# Designing a nanobody against Rpo5

The target is Rpo5, a subunit of the DNA-directed RNA polymerase of a Candidatus Woesearchaeota archaeon. The site spans a helical region, neighbouring strands and nearby loops, with both charged and hydrophobic side chains.

Target sequence: MPKTIKIQDHILVPKHVLLTKEEAQALFSKYNITPSQMPMISAKDPAIKELNAEVGDVIKVLRNSQTEKDAVFFRIVKAD

Starting nanobody: QVQLQESGGGSVQAGGSLRLSCVASGSIFSNLPMDWYRQAPGKQRELVAGILLLGTTYYGDFVKGRFTISRDNAKNTVYLQMDSLKPEDTAVYYCAAYEWRTPGSTRSYWGHGTQVTVSS

Modelled complex:
């Protein structure tokens, strides 16, 4: 058991925020985004497994801001 | 061009309160997703709070109900009400806003930061 540690506890990883369906739809509509154009992330990805995301959900990713450009981006959840 | 200006920082004793403001100007649309971050010396910048397009909010785990983000779309201003402040909250606080460039990608704009100092 000592060698089984949740990856989030040991890594300064980017924050992942699960958008509500309403916020995701509003975002798509405001910016005329087609969901198929978005980068994807697996529902099984360790970074989002605690969020209980479903296929089609949108994840906001907050990266380390040491590099100023593209500190935030969005991905859509796909089946593995 | 988007410009962000934070204000409201300062020094307070532990247990005190401060209200930060972030005013956005330039070509940014009102009600854009906006976040507050903080950075203490020697630490990485970390998320404090965020507010999404329809007003949905989220907070970093350390906030534990002590801070509240809000927005006044008519003034292009986002607020961070900070209550029950602790010395560990001492940091420079930055607001950030995002403008979409392509699907799935954004351009980030950052303020200069406002210092918050909490003494015991």

However believable they look, the structures and binding effects here are computed, and none is measured. Residues are numbered sequentially along each chain, without an antibody numbering scheme. Each trial mutates the best binder so far, called the parent.

## CDR loops facing the helix and strands

Is F29D, in CDR1, likely to strengthen binding? Prediction: no, it is probably neutral. Binder F29 rests against target K30, and aspartate keeps that contact while adding a salt bridge. Exposed charge pairs compete with water, which may explain why the parent stays.

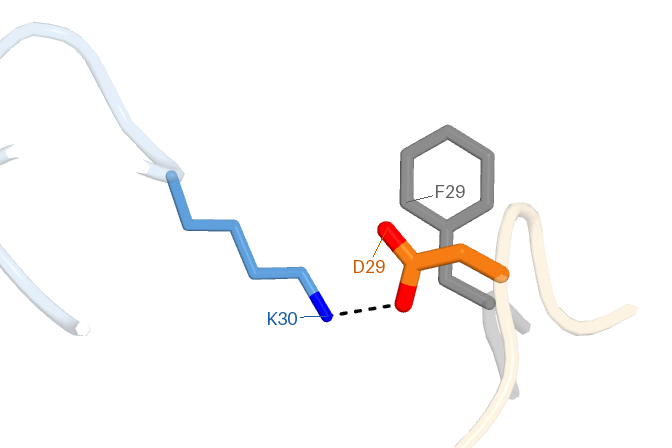
F29D beside target K30, with the old side chain gray, the new one orange and target residues blue. Only one of the repeated predictions is pictured each time, with dashes for its possible hydrogen bonds; a bond that most other predictions lack is treated as absent in the text.

Do L32Q, Y58R and S105G together cost us any binding? Prediction: yes, a great deal. The variant has no reliable placement on the target. In the parent, Y58 touches target V17 and hydrogen-bonds to K60, while L32 and S105 make little contact. That makes Y58R a suspect, though this trial cannot isolate it.

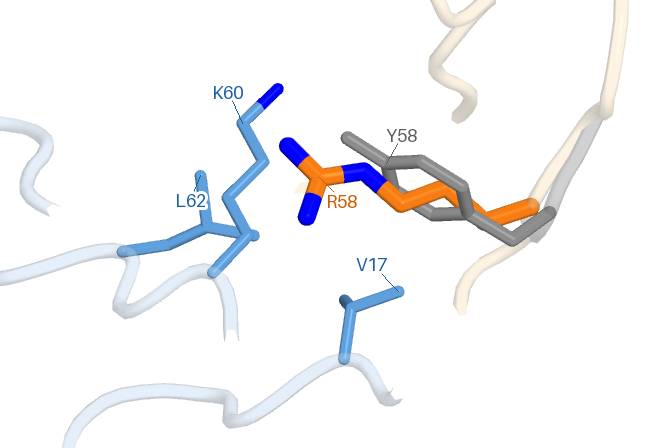
Y58R near target V17, K60 and L62, with the variant overlaid on the parent's pose.

Is binding preserved in the CDR3 variant Y98R? Prediction: no, it is reduced. Arginine still touches target V72, and contacts even appear elsewhere, so lost contacts do not explain the drop. A charge may suit this hydrophobic neighbour less well than a ring does.

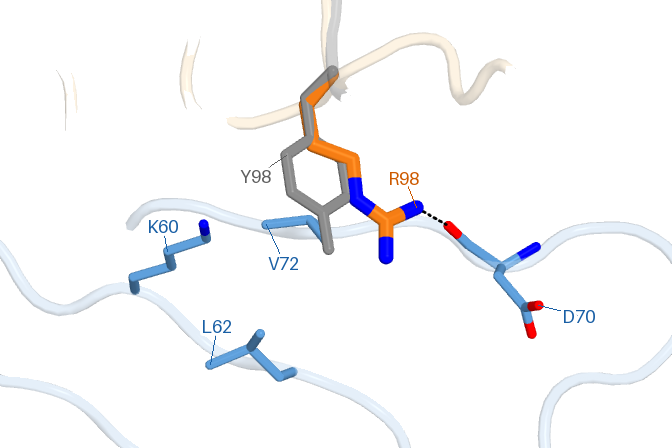
Y98R among target K60, L62, D70 and V72.

Can we order Y58D, W100L and R101L together without worrying about losing binding? Prediction: yes, it should hold steady. Binder D58 keeps target V17 and trades the K60 hydrogen bond for a salt bridge with K15. L100 keeps target Y31 and F74, exchanging I33 for L27, and binder position 101 has no lasting contact either way. Gains and losses could be cancelling, and none of the three is kept.

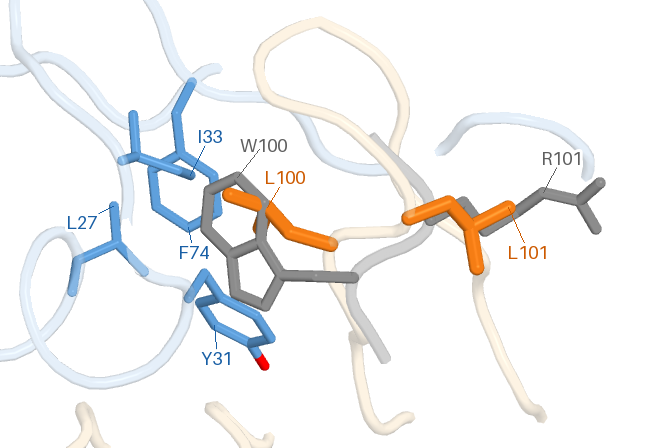
W100L and R101L, shown with target L27, Y31, I33 and F74.

## The CDR3 rim

Is S108L likely to strengthen binding? Prediction: no, little should change. Serine only grazes target E68, A71 and V72, whereas leucine settles against A71. So small a hydrophobic contact apparently adds little, and the parent stays.

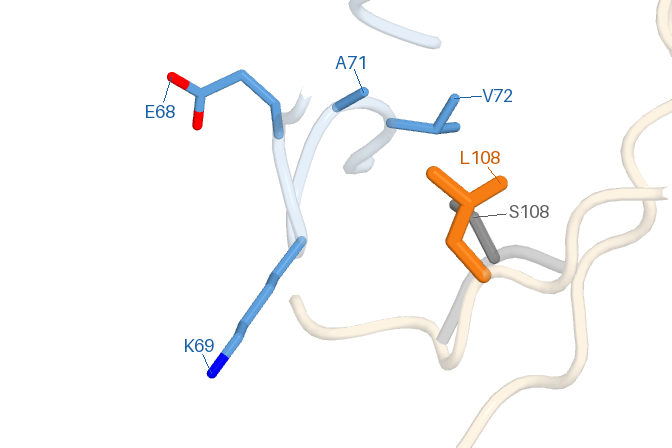
S108L beside target E68, K69, A71 and V72.

Does G104D cost us anything? Prediction: no, binding holds. Glycine skims target P39, and aspartate skims Q37 and P39. The new charge finds no partner and probably stays in water. We keep glycine.

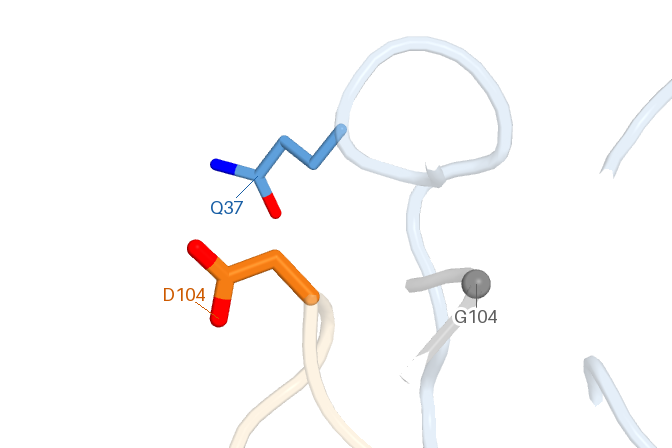
G104D near target Q37, with the parent overlaid on the variant's pose.

## CDR2 and the base of CDR3

Is binding preserved with Y58R alone? Prediction: no, it falls sharply. No dependable complex emerges, so this mutation could by itself account for the earlier result with L32Q and S105G. Tyrosine hydrogen-bonds to target K60 and aspartate pairs with K15, suggesting that these lysines repel arginine.

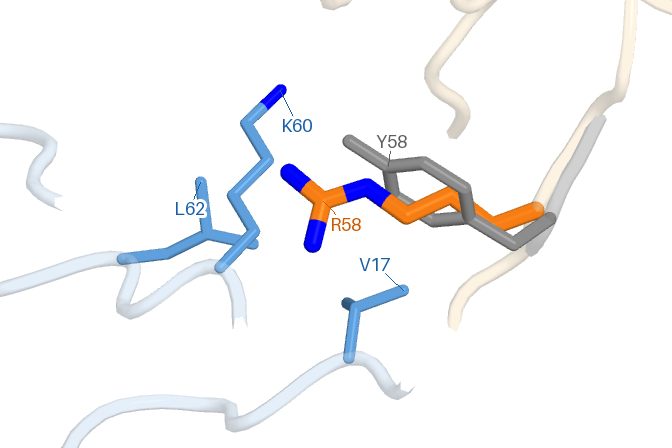
Y58R overlaid on the parent's pose, beside target V17, K60 and L62.

Can we order L53P, L54I and Y98Q together without risking binding? Prediction: no, it likely drops steeply. The binder's position becomes uncertain. In the parent, the two leucines cover target E22, E23, A26 and K30, and both hydrogen-bond to E23 through their backbones. Proline lacks a backbone NH and could disrupt this arrangement, but the other two mutations may share the blame.

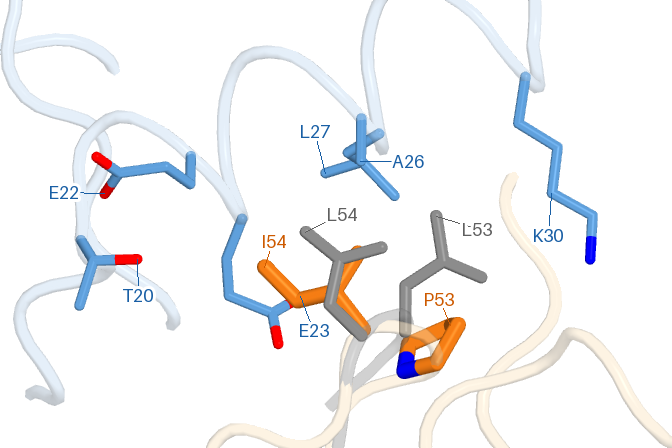
L53P and L54I overlaid on the parent's pose, with target E22, E23, A26 and K30.

Is Y98K likely to strengthen binding? Prediction: no, it probably weakens it greatly. Where tyrosine lies against target V72, lysine leaves no credible bound arrangement. Together with Y98R, this suggests that positive charge is a poor substitute for the ring, perhaps because target K60 is nearby.

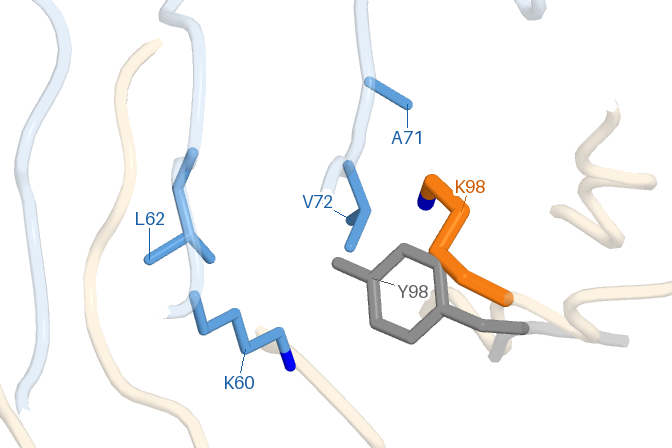
Y98K among target K60, L62, A71 and V72.

Does T56Y cost us any binding? Prediction: yes, the loss is large. Threonine hydrogen-bonds to target E23 through both backbone and side chain, while the tyrosine variant cannot be placed with confidence. A bulky ring probably crowds the loop and cannot hold its hydroxyl in the same spot. The starting design remains the parent.

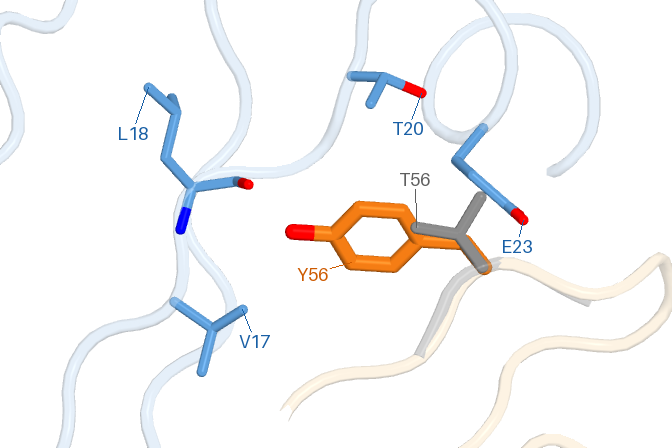
T56Y overlaid on the parent's pose, near target V17, L18, T20 and E23.

## Around target L27, Y31 and F74

Is binding preserved with W100L alone? Prediction: preserved and improved. Tryptophan touches target Y31, I33 and F74, and leucine retains Y31 and F74. It may fit this hydrophobic patch more comfortably than the large double ring. The gain also suggests that Y58D, R101L or both offset it earlier. W100L joins the parent.

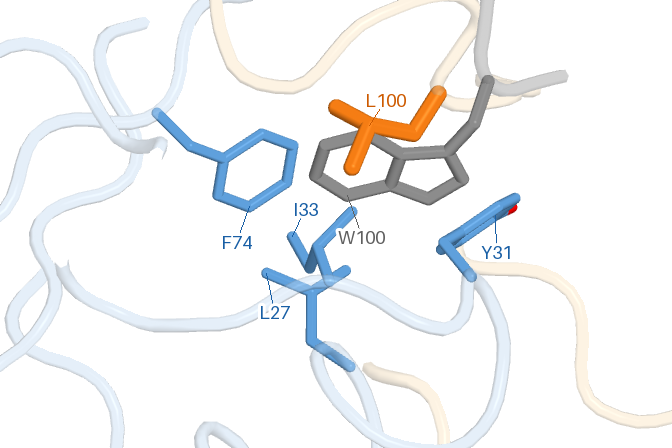
W100L against target L27, Y31, I33 and F74.

Can we order P33F, in CDR1, without worrying about losing binding? Prediction: yes, it should improve. Proline hardly reaches target K60, whereas phenylalanine meets L27 and F74, plausibly filling space over the same patch. Binder N31 gains contacts with target K30 and Y31, while binder F29 and W110 lose contacts. P33F is carried forward.

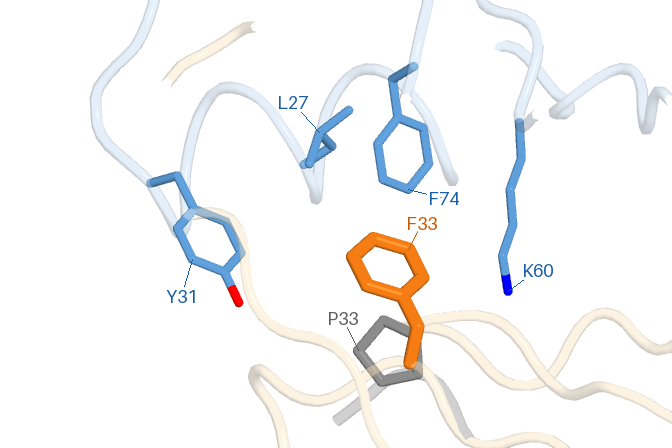
P33F among target L27, Y31, K60 and F74.

Is L53Q likely to strengthen binding? Prediction: no, it probably weakens it severely. Leucine nestles against target A26, L27 and K30, and with glutamine no trustworthy pose is found. Glutamine could still supply the backbone hydrogen bond to target E23, so the likely problem is a polar amide on a hydrophobic surface.

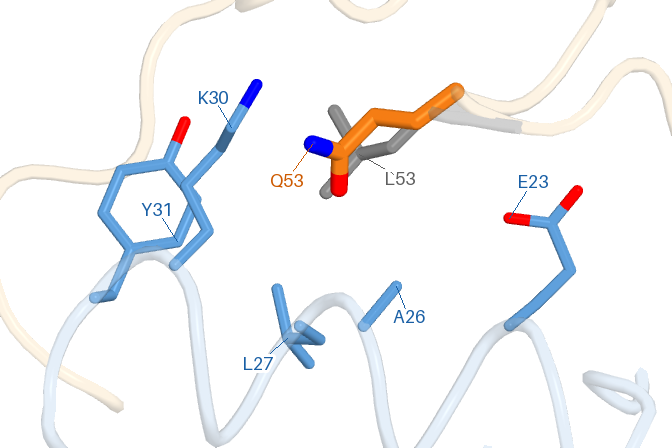
L53Q beside target E23, A26, L27, K30 and Y31.

Does E99R cost us anything? Prediction: no, binding stays about level. Both side chains lean on target Y31, so the sign of the charge seems to matter little here. The parent keeps glutamate.

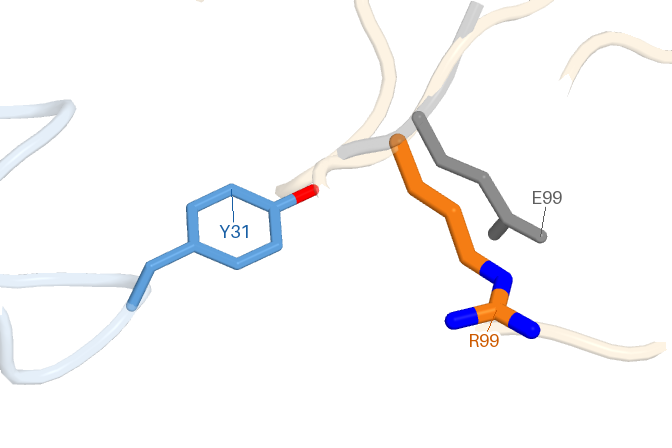
E99R beside target Y31.

## Across the three loops

Is binding preserved with L52N, P103R and S108N together? Prediction: no, it is greatly reduced. The variant lacks a convincing pose. In the parent, L52 touches target L19 and E23, P103 touches Q37 and M38, and S108 hydrogen-bonds to the E68 backbone. Losing the hydrophobic side chain at binder position 52 is a plausible cause, but it is not tested alone.

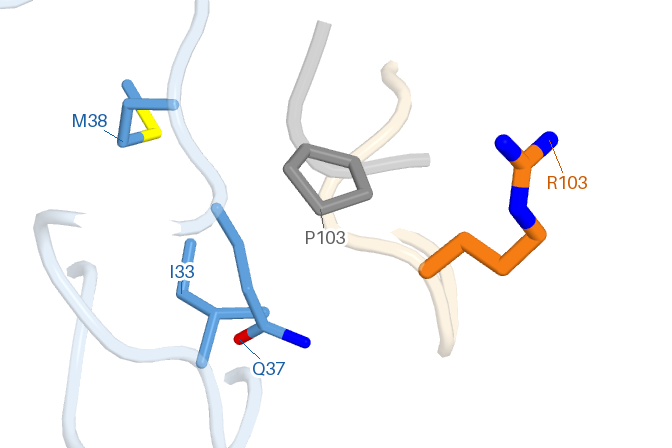
P103R overlaid on the parent's pose, near target I33, Q37 and M38.

Can we order F33N without risking binding? Prediction: no, it likely drops. Asparagine only brushes target L27 and F74, which the ring covers, and binder N31 loses its packing against target K30. Like the original proline, it probably leaves the patch underfilled. F33 stays.

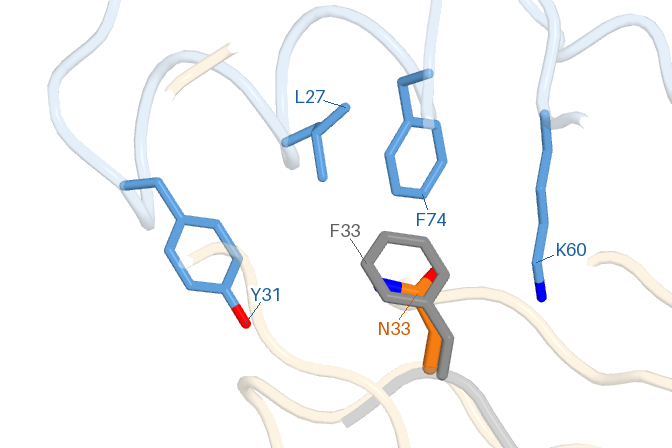
F33N among target L27, Y31, K60 and F74.

Are T56S, L100Y and P103R together likely to strengthen binding? Prediction: yes, likely. Binder S56 keeps the hydrogen bonds to target E23, adds one to the K3 backbone and touches I5. Y100 retains target L27, Y31 and F74 and reaches I33, though a backbone hydrogen bond to Y31 goes. R103 merely grazes target Q37 and P39, giving up proline's closer contacts. No single mutation can take the credit, and all three are kept.

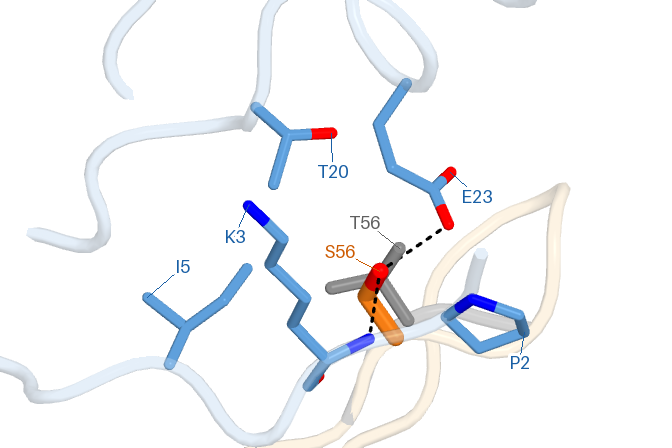
T56S with target P2, K3, I5, T20 and E23.

## The whole interface

This variant is the best overall, differing from the start by P33F, T56S, W100Y and P103R. Its predicted binding is far better, and its interface is modelled with confidence.

Final nanobody: QVQLQESGGGSVQAGGSLRLSCVASGSIFSNLFMDWYRQAPGKQRELVAGILLLGSTYYGDFVKGRFTISRDNAKNTVYLQMDSLKPEDTAVYYCAAYEYRTRGSTRSYWGHGTQVTVSS

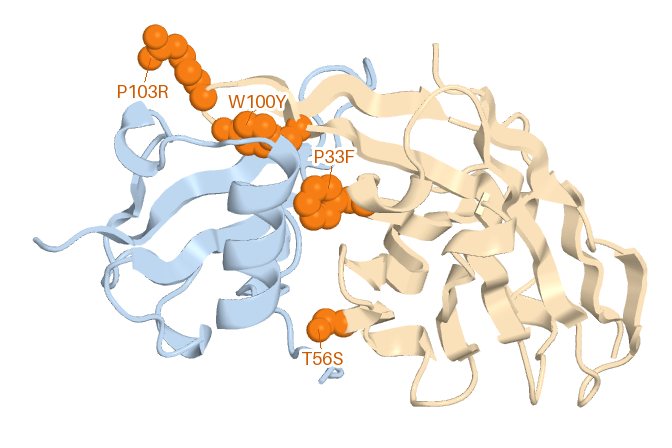
The final complex, with the target pale blue, the binder pale orange and the side chains that differ from the start as orange spheres.

## What Rpo5 wants from a binder

The predictions favor a CDR2 whose backbone, at positions 53 to 56, hydrogen-bonds to target E23. They favor leucine at binder position 53 and a small hydroxyl side chain at 56. Binder L52 and L54 also line the helix, though neither is tested alone.

Over target L27, Y31 and F74, the models prefer phenylalanine at binder position 33 and leucine over tryptophan at 100, with tyrosine also fitting there in the final combination. On the strands, they favor keeping binder Y58 by target V17 and K60, and Y98 on V72. Binder D35 forms a salt bridge with target K60, but is never varied.

The predictions argue against positive charge at binder positions 58 and 98, a bulky ring at 56, and polar amides at 33 and 53. The single mutations tried at 29, 99, 104 and 108 leave predicted binding about the same, so a new contact at the rim need not bring a gain.